Design review: a minibinder against a LytTR family DNA-binding domain

The target, a LytTR family DNA-binding domain-containing protein from Alphaproteobacteria, poses a problem of mixed chemistry. Its strands expose nonpolar side chains among charged ones, while the neighboring loops carry arginines, serines and glycines. A binder has to cover this surface while compensating the polar groups it takes away from water.

Target sequence: MSVLEVRDGAKRVFLPLAEVTFVEAAGNYVELHRAGEAVLHRAALADLEQELADVGFVRIHRSRLVRRDAIAQVESKSSGDFTVRLADGRELAGSRRYRRPLLKP

The starting design is an 88-residue minibinder that meets the site with its second and third helices.

Starting sequence: GVEDVRERLREAFLTEPESRAEDLFLDLEDSVEEANRDYFAGLMERYEAEGDQAGMVRAFRQYQESSRRLSEEFEELLEELRALRRAA

This is the structural model for those sequences.
């Protein structure tokens, strides 16, 4: 497996999932993030969560998935929320409601 | 926004058990964030219908800025509410 078909206007782009490190959602749209760029895609986050579970994506926020093997560090905040630091240095906020799914192997 | 839920949360942090107040905070935060996300998603749907890819990208960027600001505001509010509870 491991491409996701994405529409970019009139074009169809086949995005290798191994290149995607995290996903950010707004309604029926997601942004698929890879090496310094993001690709906009029409999808519901819940559907993607199910599809991407096989390749190791985990939910860290109501609007955010991250690929588990892209995580370098997880730090808890005093609020109970947490921060995920990716191998490329990017930091992503995670909410305390989703901390347990992240900690499961 | 945050101001829509501030008074409700103050009341809960002053009058209800800690775990119930903390759960209400999470629920109201989720509600405000969902409304914010839905607003920008609606803009994106209109731009998509118009074939305006640049508009879609701009709307998503505006959502990201708005979402970041909301997260900071809720984090600050939570700290304020916990401090209020400790002083009561």
């Amino acid at each position: 497996m491991s491409v996701l078909e994405v529409r970019d206007g009139a074009k169809r782009v086949f995005l290798p999932l191994a290149e995607v490190t995290f996903v950010e959602a707004a309604g029926n749209y997601v942004e698929l993030h890879r090496a310094g760029e993001a690709v906009l895609h029409r999808a519901a986050l819940a559907d993607l969560e199910q599809e991407l579970a096989d390749v190791g994506f985990v939910r860290i926020h109501r609007s955010r998935l991250v690929r588990r093997d892209a995580i370098a560090q997880v730090e808890s905040k005093s609020s109970g929320d947490f921060t995920v630091r990716l191998a490329d240095g990017r930091e992503l906020a995670g909410s305390r409601r989703y901390r347990r799914p992240l900690l499961k192997p | 926004g945050v101001e829509d839920v501030r008074e409700r949360l103050r009341e809960a942090f002053l009058t209800e058990p800690e775990s119930r107040a903390e759960d209400l905070f999470l629920d109201l935060e989720d509600s405000v964030e969902e409304a914010n996300r839905d607003y920008f998603a609606g803009l994106m749907e209109r731009y998509e219908a118009e074939g305006d890819q640049a508009g879609m990208v701009r709307a998503f960027r505006q959502y990201q800025e708005s979402s970041r600001r909301l997260s900071e505001e809720f984090e600050e509010l939570l700290e304020e509410l916990r401090a209020l509870r400790r002083a009561a």

All structures and outcomes here are computed predictions, and no affinity has been measured. Each variant makes one replacement in the current lead, which at first is the starting design.

1. Next to the current lead, the L26F variant is predicted to bind the target worse. The binder's Leu26, on helix 2, rests against target Arg96. Phenylalanine can stack on arginine in principle, but this variant has no reliable modelled placement, so the wider, stiffer ring may not fit where leucine does.

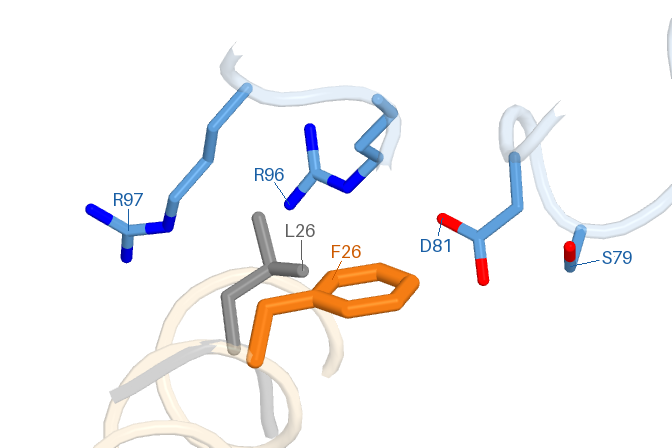
L26F is shown with the old side chain in gray, the new one in orange, and target Ser79, Asp81, Arg96 and Arg97 in blue. Only one of the repeated predictions is pictured each time, with dashes for its possible hydrogen bonds; the text follows the consensus of the predictions, so the two can differ.

2. With E45K, the modelled complex seems more loosely bound. The binder's Glu45, on helix 2, lies against target Tyr29, and the lysine's contacts cannot be assigned with confidence. Reversing the charge probably suits this arginine-bearing surface poorly.

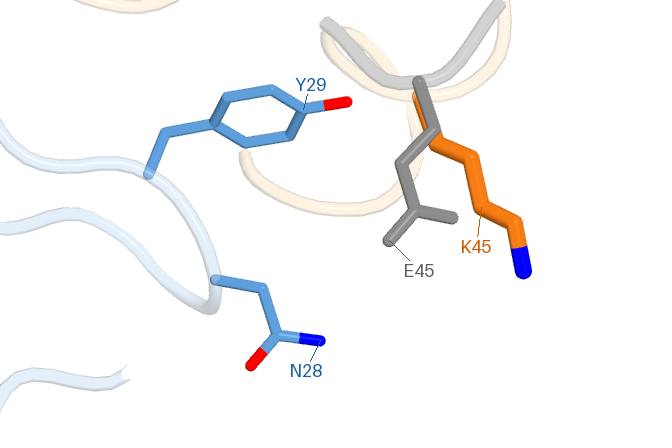
E45K is shown beside target Asn28 and Tyr29.

3. The replacement is F60H, and the result is expected to be a far looser binder than the current lead. From helix 3, the binder's Phe60 covers a strand patch formed by target Glu24, Ala25, Ala26, Tyr29, Val30, Glu31 and Leu40. Histidine yields no trustworthy arrangement, suggesting that a smaller, polar ring cannot stand in for that nonpolar face.

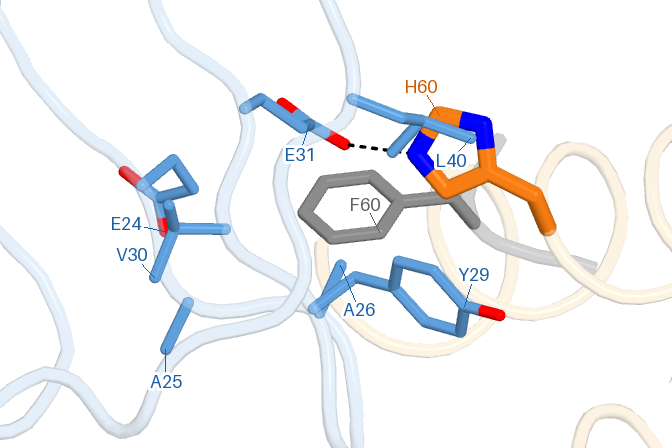
F60H is shown among target Glu24, Ala25, Ala26, Tyr29, Val30, Glu31 and Leu40.

4. Compared with the current lead, the F60L variant is computed to bind worse. Leucine keeps this binder position nonpolar, yet the docking becomes uncertain. Hydrophobicity alone appears insufficient, and the strand patch may need the breadth and flatness of phenylalanine.

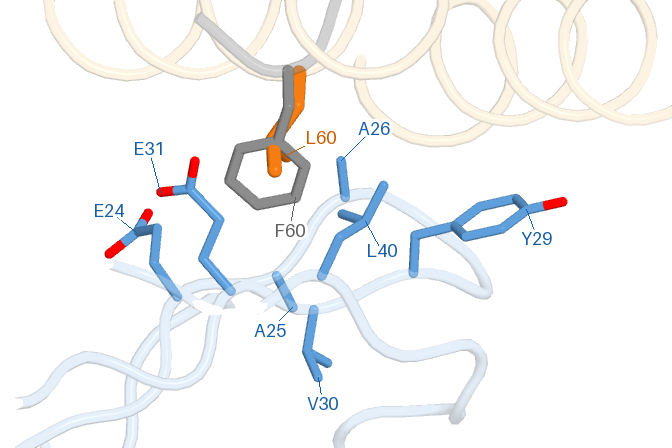
F60L is shown at the target patch that includes Ala26, Tyr29 and Leu40.

5. With R82M, the predicted complex seems less tightly held. The binder's Arg82, on helix 3, hydrogen-bonds to the backbone of target Ser78 and Ser79, although it sits near the like-charged target Arg96. Methionine cannot donate those bonds, and its position is unresolved. The bonds plausibly outweigh the repulsion.

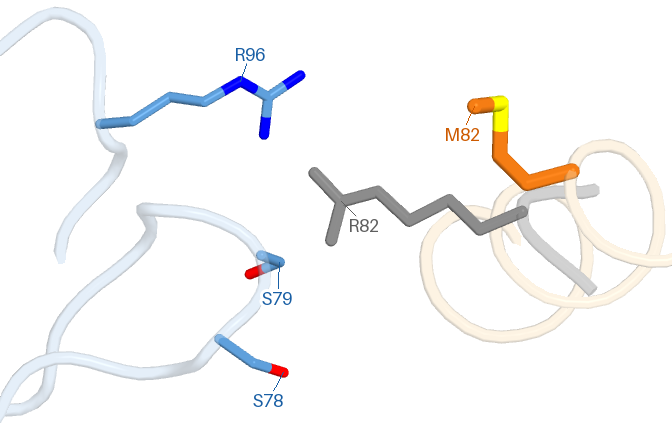
R82M is shown with target Ser78, Ser79 and Arg96.

6. D30F is under evaluation, and it gives a far looser predicted binder than the current lead. The binder's Asp30, on helix 2, forms salt bridges with target Arg62 and Arg97. No dependable complex emerges with phenylalanine, which presumably puts uncharged bulk where these loop arginines had a carboxylate.

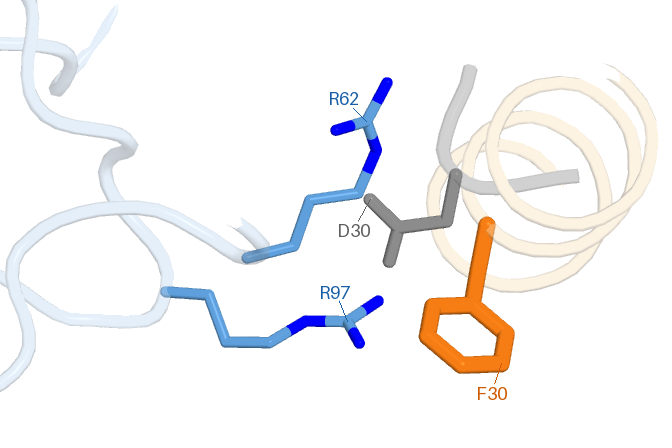
D30F is shown with target Arg62 and Arg97.

7. Next to the current lead, the F60K variant is predicted to bind worse. Lysine trades the binder's ring over the strand patch for a flexible, charged chain, and its contacts remain uncertain. Like histidine and leucine, it probably fails to reproduce the ring's packing. The contacts do not explain why histidine costs the most.

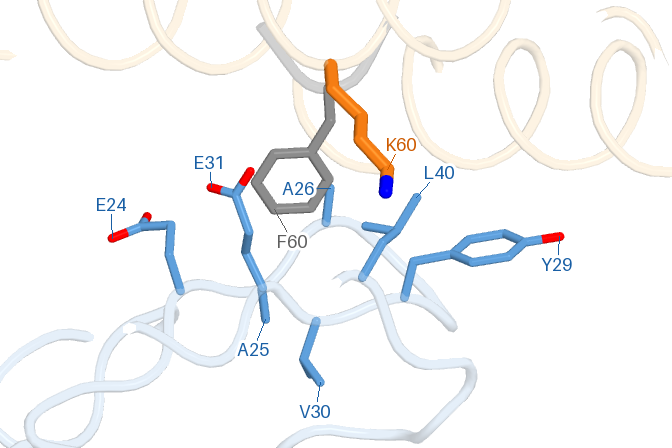
The F60K variant is laid onto the earlier design's pose, with target residues including Glu24, Tyr29, Glu31 and Leu40.

8. With Q53F, the modelled complex seems about as tightly bound as before. The binder's Gln53, on helix 3, only grazes target Asp8, Gly9 and Leu40, whereas phenylalanine settles against them. Elsewhere, binder Glu34 loses its salt bridge to target Arg62, which may offset the added packing. The replacement is not kept.

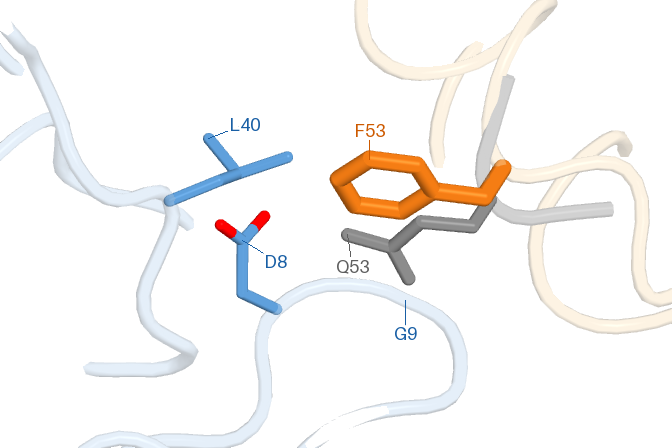
Q53F is shown near target Asp8, Gly9 and Leu40.

9. The replacement is D27W, and the resulting binder is expected to be looser than the current lead. The binder's Asp27, on helix 2, pairs with target Arg97. Tryptophan leaves the binding geometry in doubt, and either the missing charge or the added bulk could be responsible.

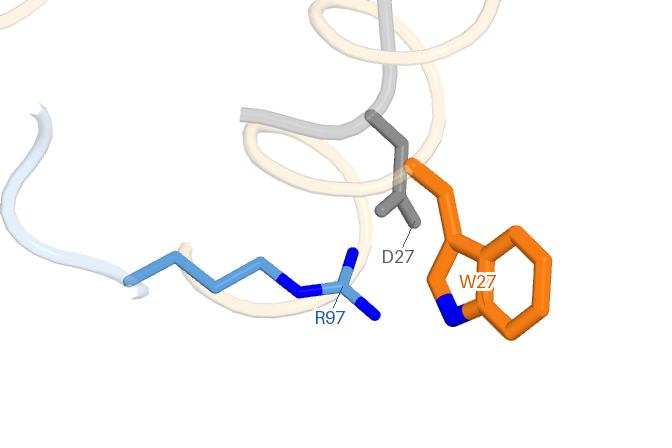
D27W is shown beside target Arg97.

10. Against the current lead, the E45G variant is computed to bind worse. Glycine removes the binder side chain that touches target Tyr29 and tends to destabilize helices. No convincing placement results. Since lysine also fares worse here, glutamate's combination of reach and negative charge seems useful.

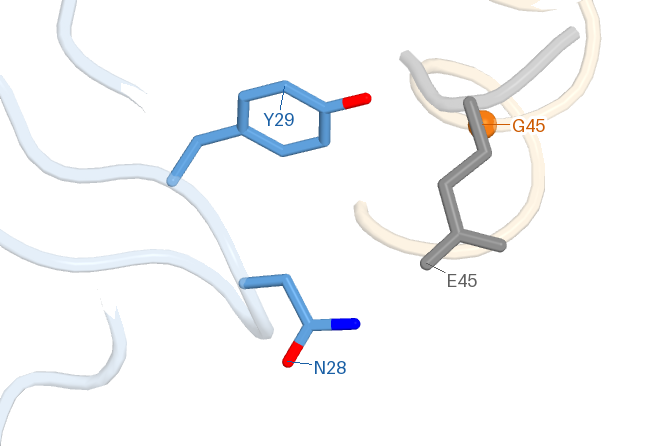
E45G is shown with target Asn28 and Tyr29.

11. With R37D, the predicted complex seems more tightly bound. The binder's Arg37, on helix 2, touches target Ala26 but brings positive charge close to target Arg62. Aspartate forms a salt bridge with that arginine, as binder Glu33 now does too, while binder Glu22 and Asp27 lose their bridges to target Arg96 and Arg97. Turning repulsion into attraction likely accounts for the net gain. This variant becomes the current lead.

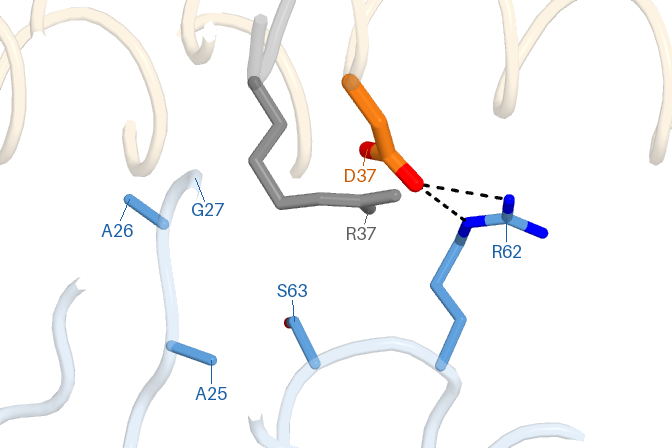
R37D is shown with target Ala25, Ala26, Gly27, Arg62 and Ser63.

12. F60H is evaluated again, now alongside Asp37, and it gives a far looser predicted binder than the current lead. The binder's Phe60 still covers the same strand patch in the lead, and histidine again cannot be placed reliably. Better charge pairing on helix 2 apparently cannot make up for losing this packing.

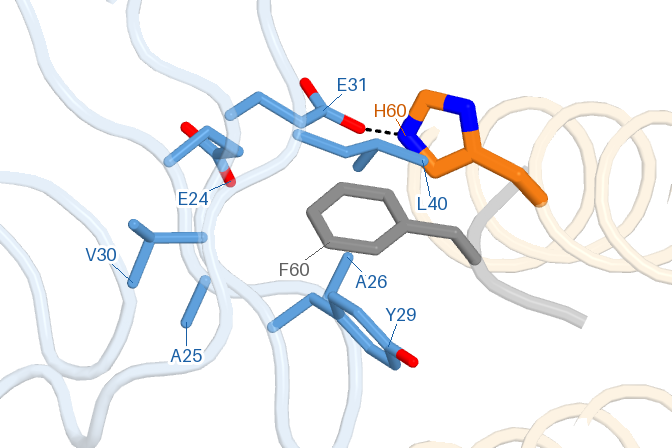
F60H is shown with target residues including Ala25, Ala26, Tyr29 and Leu40.

13. Next to the current lead, the A41S variant is predicted to bind better. The binder's Ala41, on helix 2, hardly reaches target Gly27. Serine sits against that glycine and hydrogen-bonds to the backbone of target Asn28, so a small hydroxyl seems well matched to this loop. The salt bridges of binder Glu22 and Asp27 also return and may contribute, although some contacts lapse, including binder Met44 with target Ala26. A41S is carried forward with R37D.

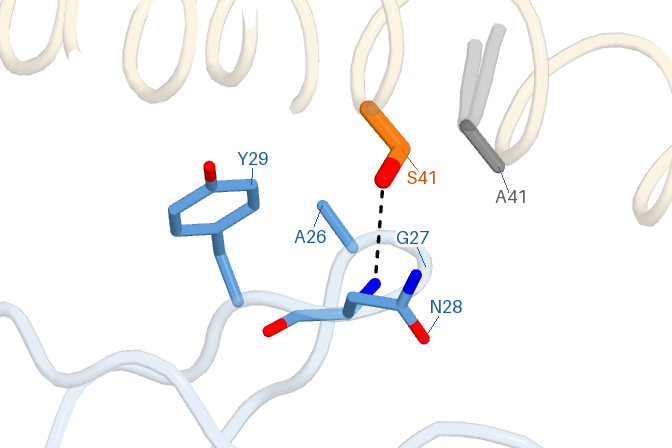
A41S is shown with target Ala26, Gly27, Asn28 and Tyr29.

14. With E75S, the modelled complex seems more loosely bound. The binder's Glu75, on helix 3, forms a salt bridge with target Lys77, while the short, neutral serine finds no lasting partner. Binder Gln64 also loses its hydrogen bond to target Glu24. The missing charge pair is the simplest explanation.

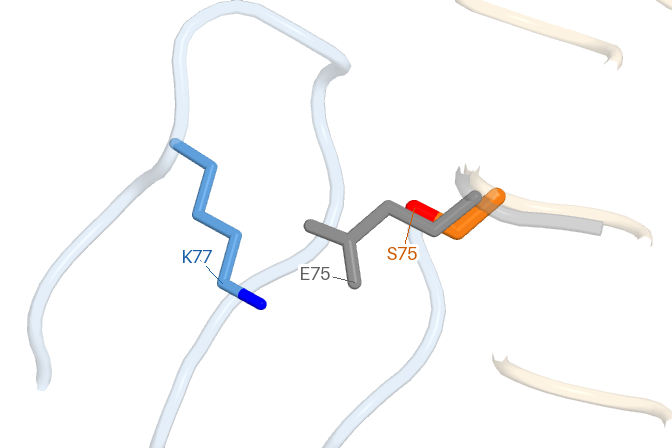
E75S is shown beside target Lys77.

15. The replacement is E22Y, and the result is expected to be a far looser binder than the current lead. The binder's Glu22, on helix 2, forms a salt bridge with target Arg96, whereas tyrosine leans on that arginine and hydrogen-bonds to it. Binder Glu29 picks up a bridge to Arg96, but binder Leu26 loses its packing there, binder Asp27 parts from target Arg97, and binder Gln64 loses its bond to target Glu24. The ring may unsettle more than its own contacts repay.

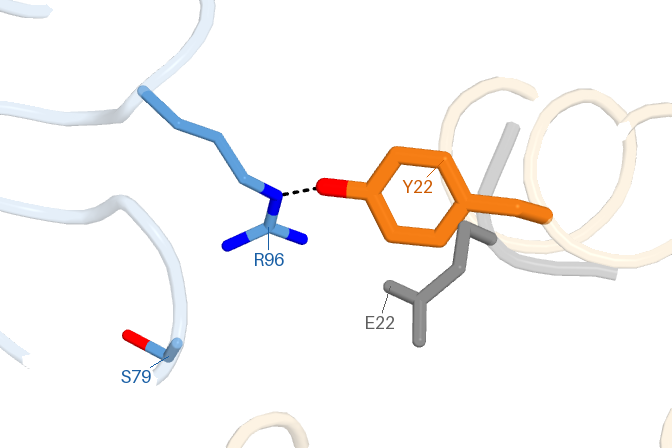
E22Y is shown with target Ser79 and Arg96.

16. Compared with the current lead, the E29R variant is predicted to bind better. The binder's Glu29, on helix 2, has no persistent target contact, while arginine reaches target Asp81 to form a salt bridge. Binder Phe60 regains contact with target Glu24, and binder Asp30 loses its bridge to target Arg62. Giving an idle position a charged partner appears to outweigh that loss, and the replacement is kept.

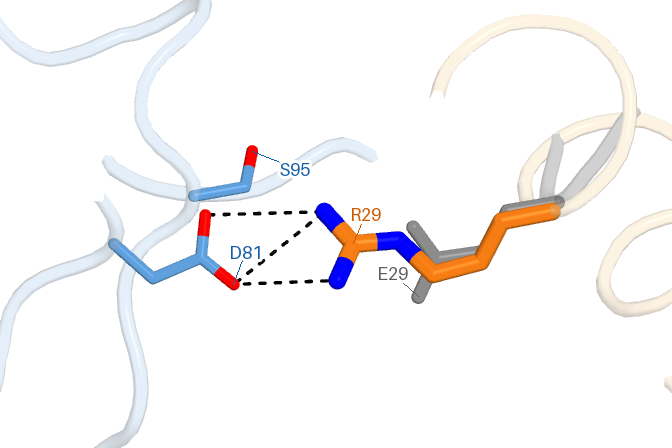
E29R is shown with target Asp81 and Ser95.

The best design overall combines R37D, A41S and E29R. Its interface is modelled with confidence, and it is predicted to bind far better than the starting design.

Final sequence: GVEDVRERLREAFLTEPESRAEDLFLDLRDSVEEANDDYFSGLMERYEAEGDQAGMVRAFRQYQESSRRLSEEFEELLEELRALRRAA

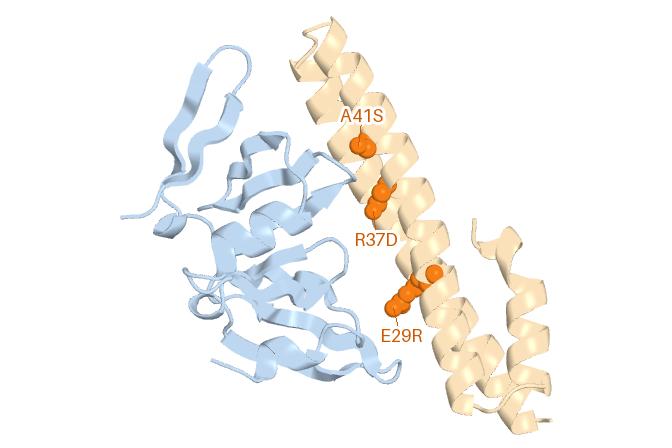
The whole final complex is shown with the target in pale blue, the binder in pale orange, and the side chains that differ from the start as orange spheres.

The predictions favor a binder that lays phenylalanine at position 60 over the target's strand patch and matches the surrounding charges individually. On helix 2, that means acidic side chains at 22, 27, 30 and 37 facing target Arg96, Arg97 and Arg62, with arginine at 29 facing target Asp81. They also favor leucine at 26, serine at 41 for the target's Gly27–Asn28 loop, and glutamate at 45, which in the final model touches target Tyr29 and pairs with target Arg42. On helix 3, they favor keeping Glu75 for target Lys77 and Arg82 for the backbone of target Ser78 and Ser79.

The same predictions argue against histidine, leucine or lysine at binder position 60, positive charge at 37 or 45, and cutting back the glutamates at 45 or 75. They also disfavor the aromatic replacements tried at 22, 26, 27 and 30, where the target's arginines appear better served by carboxylates and a compact leucine.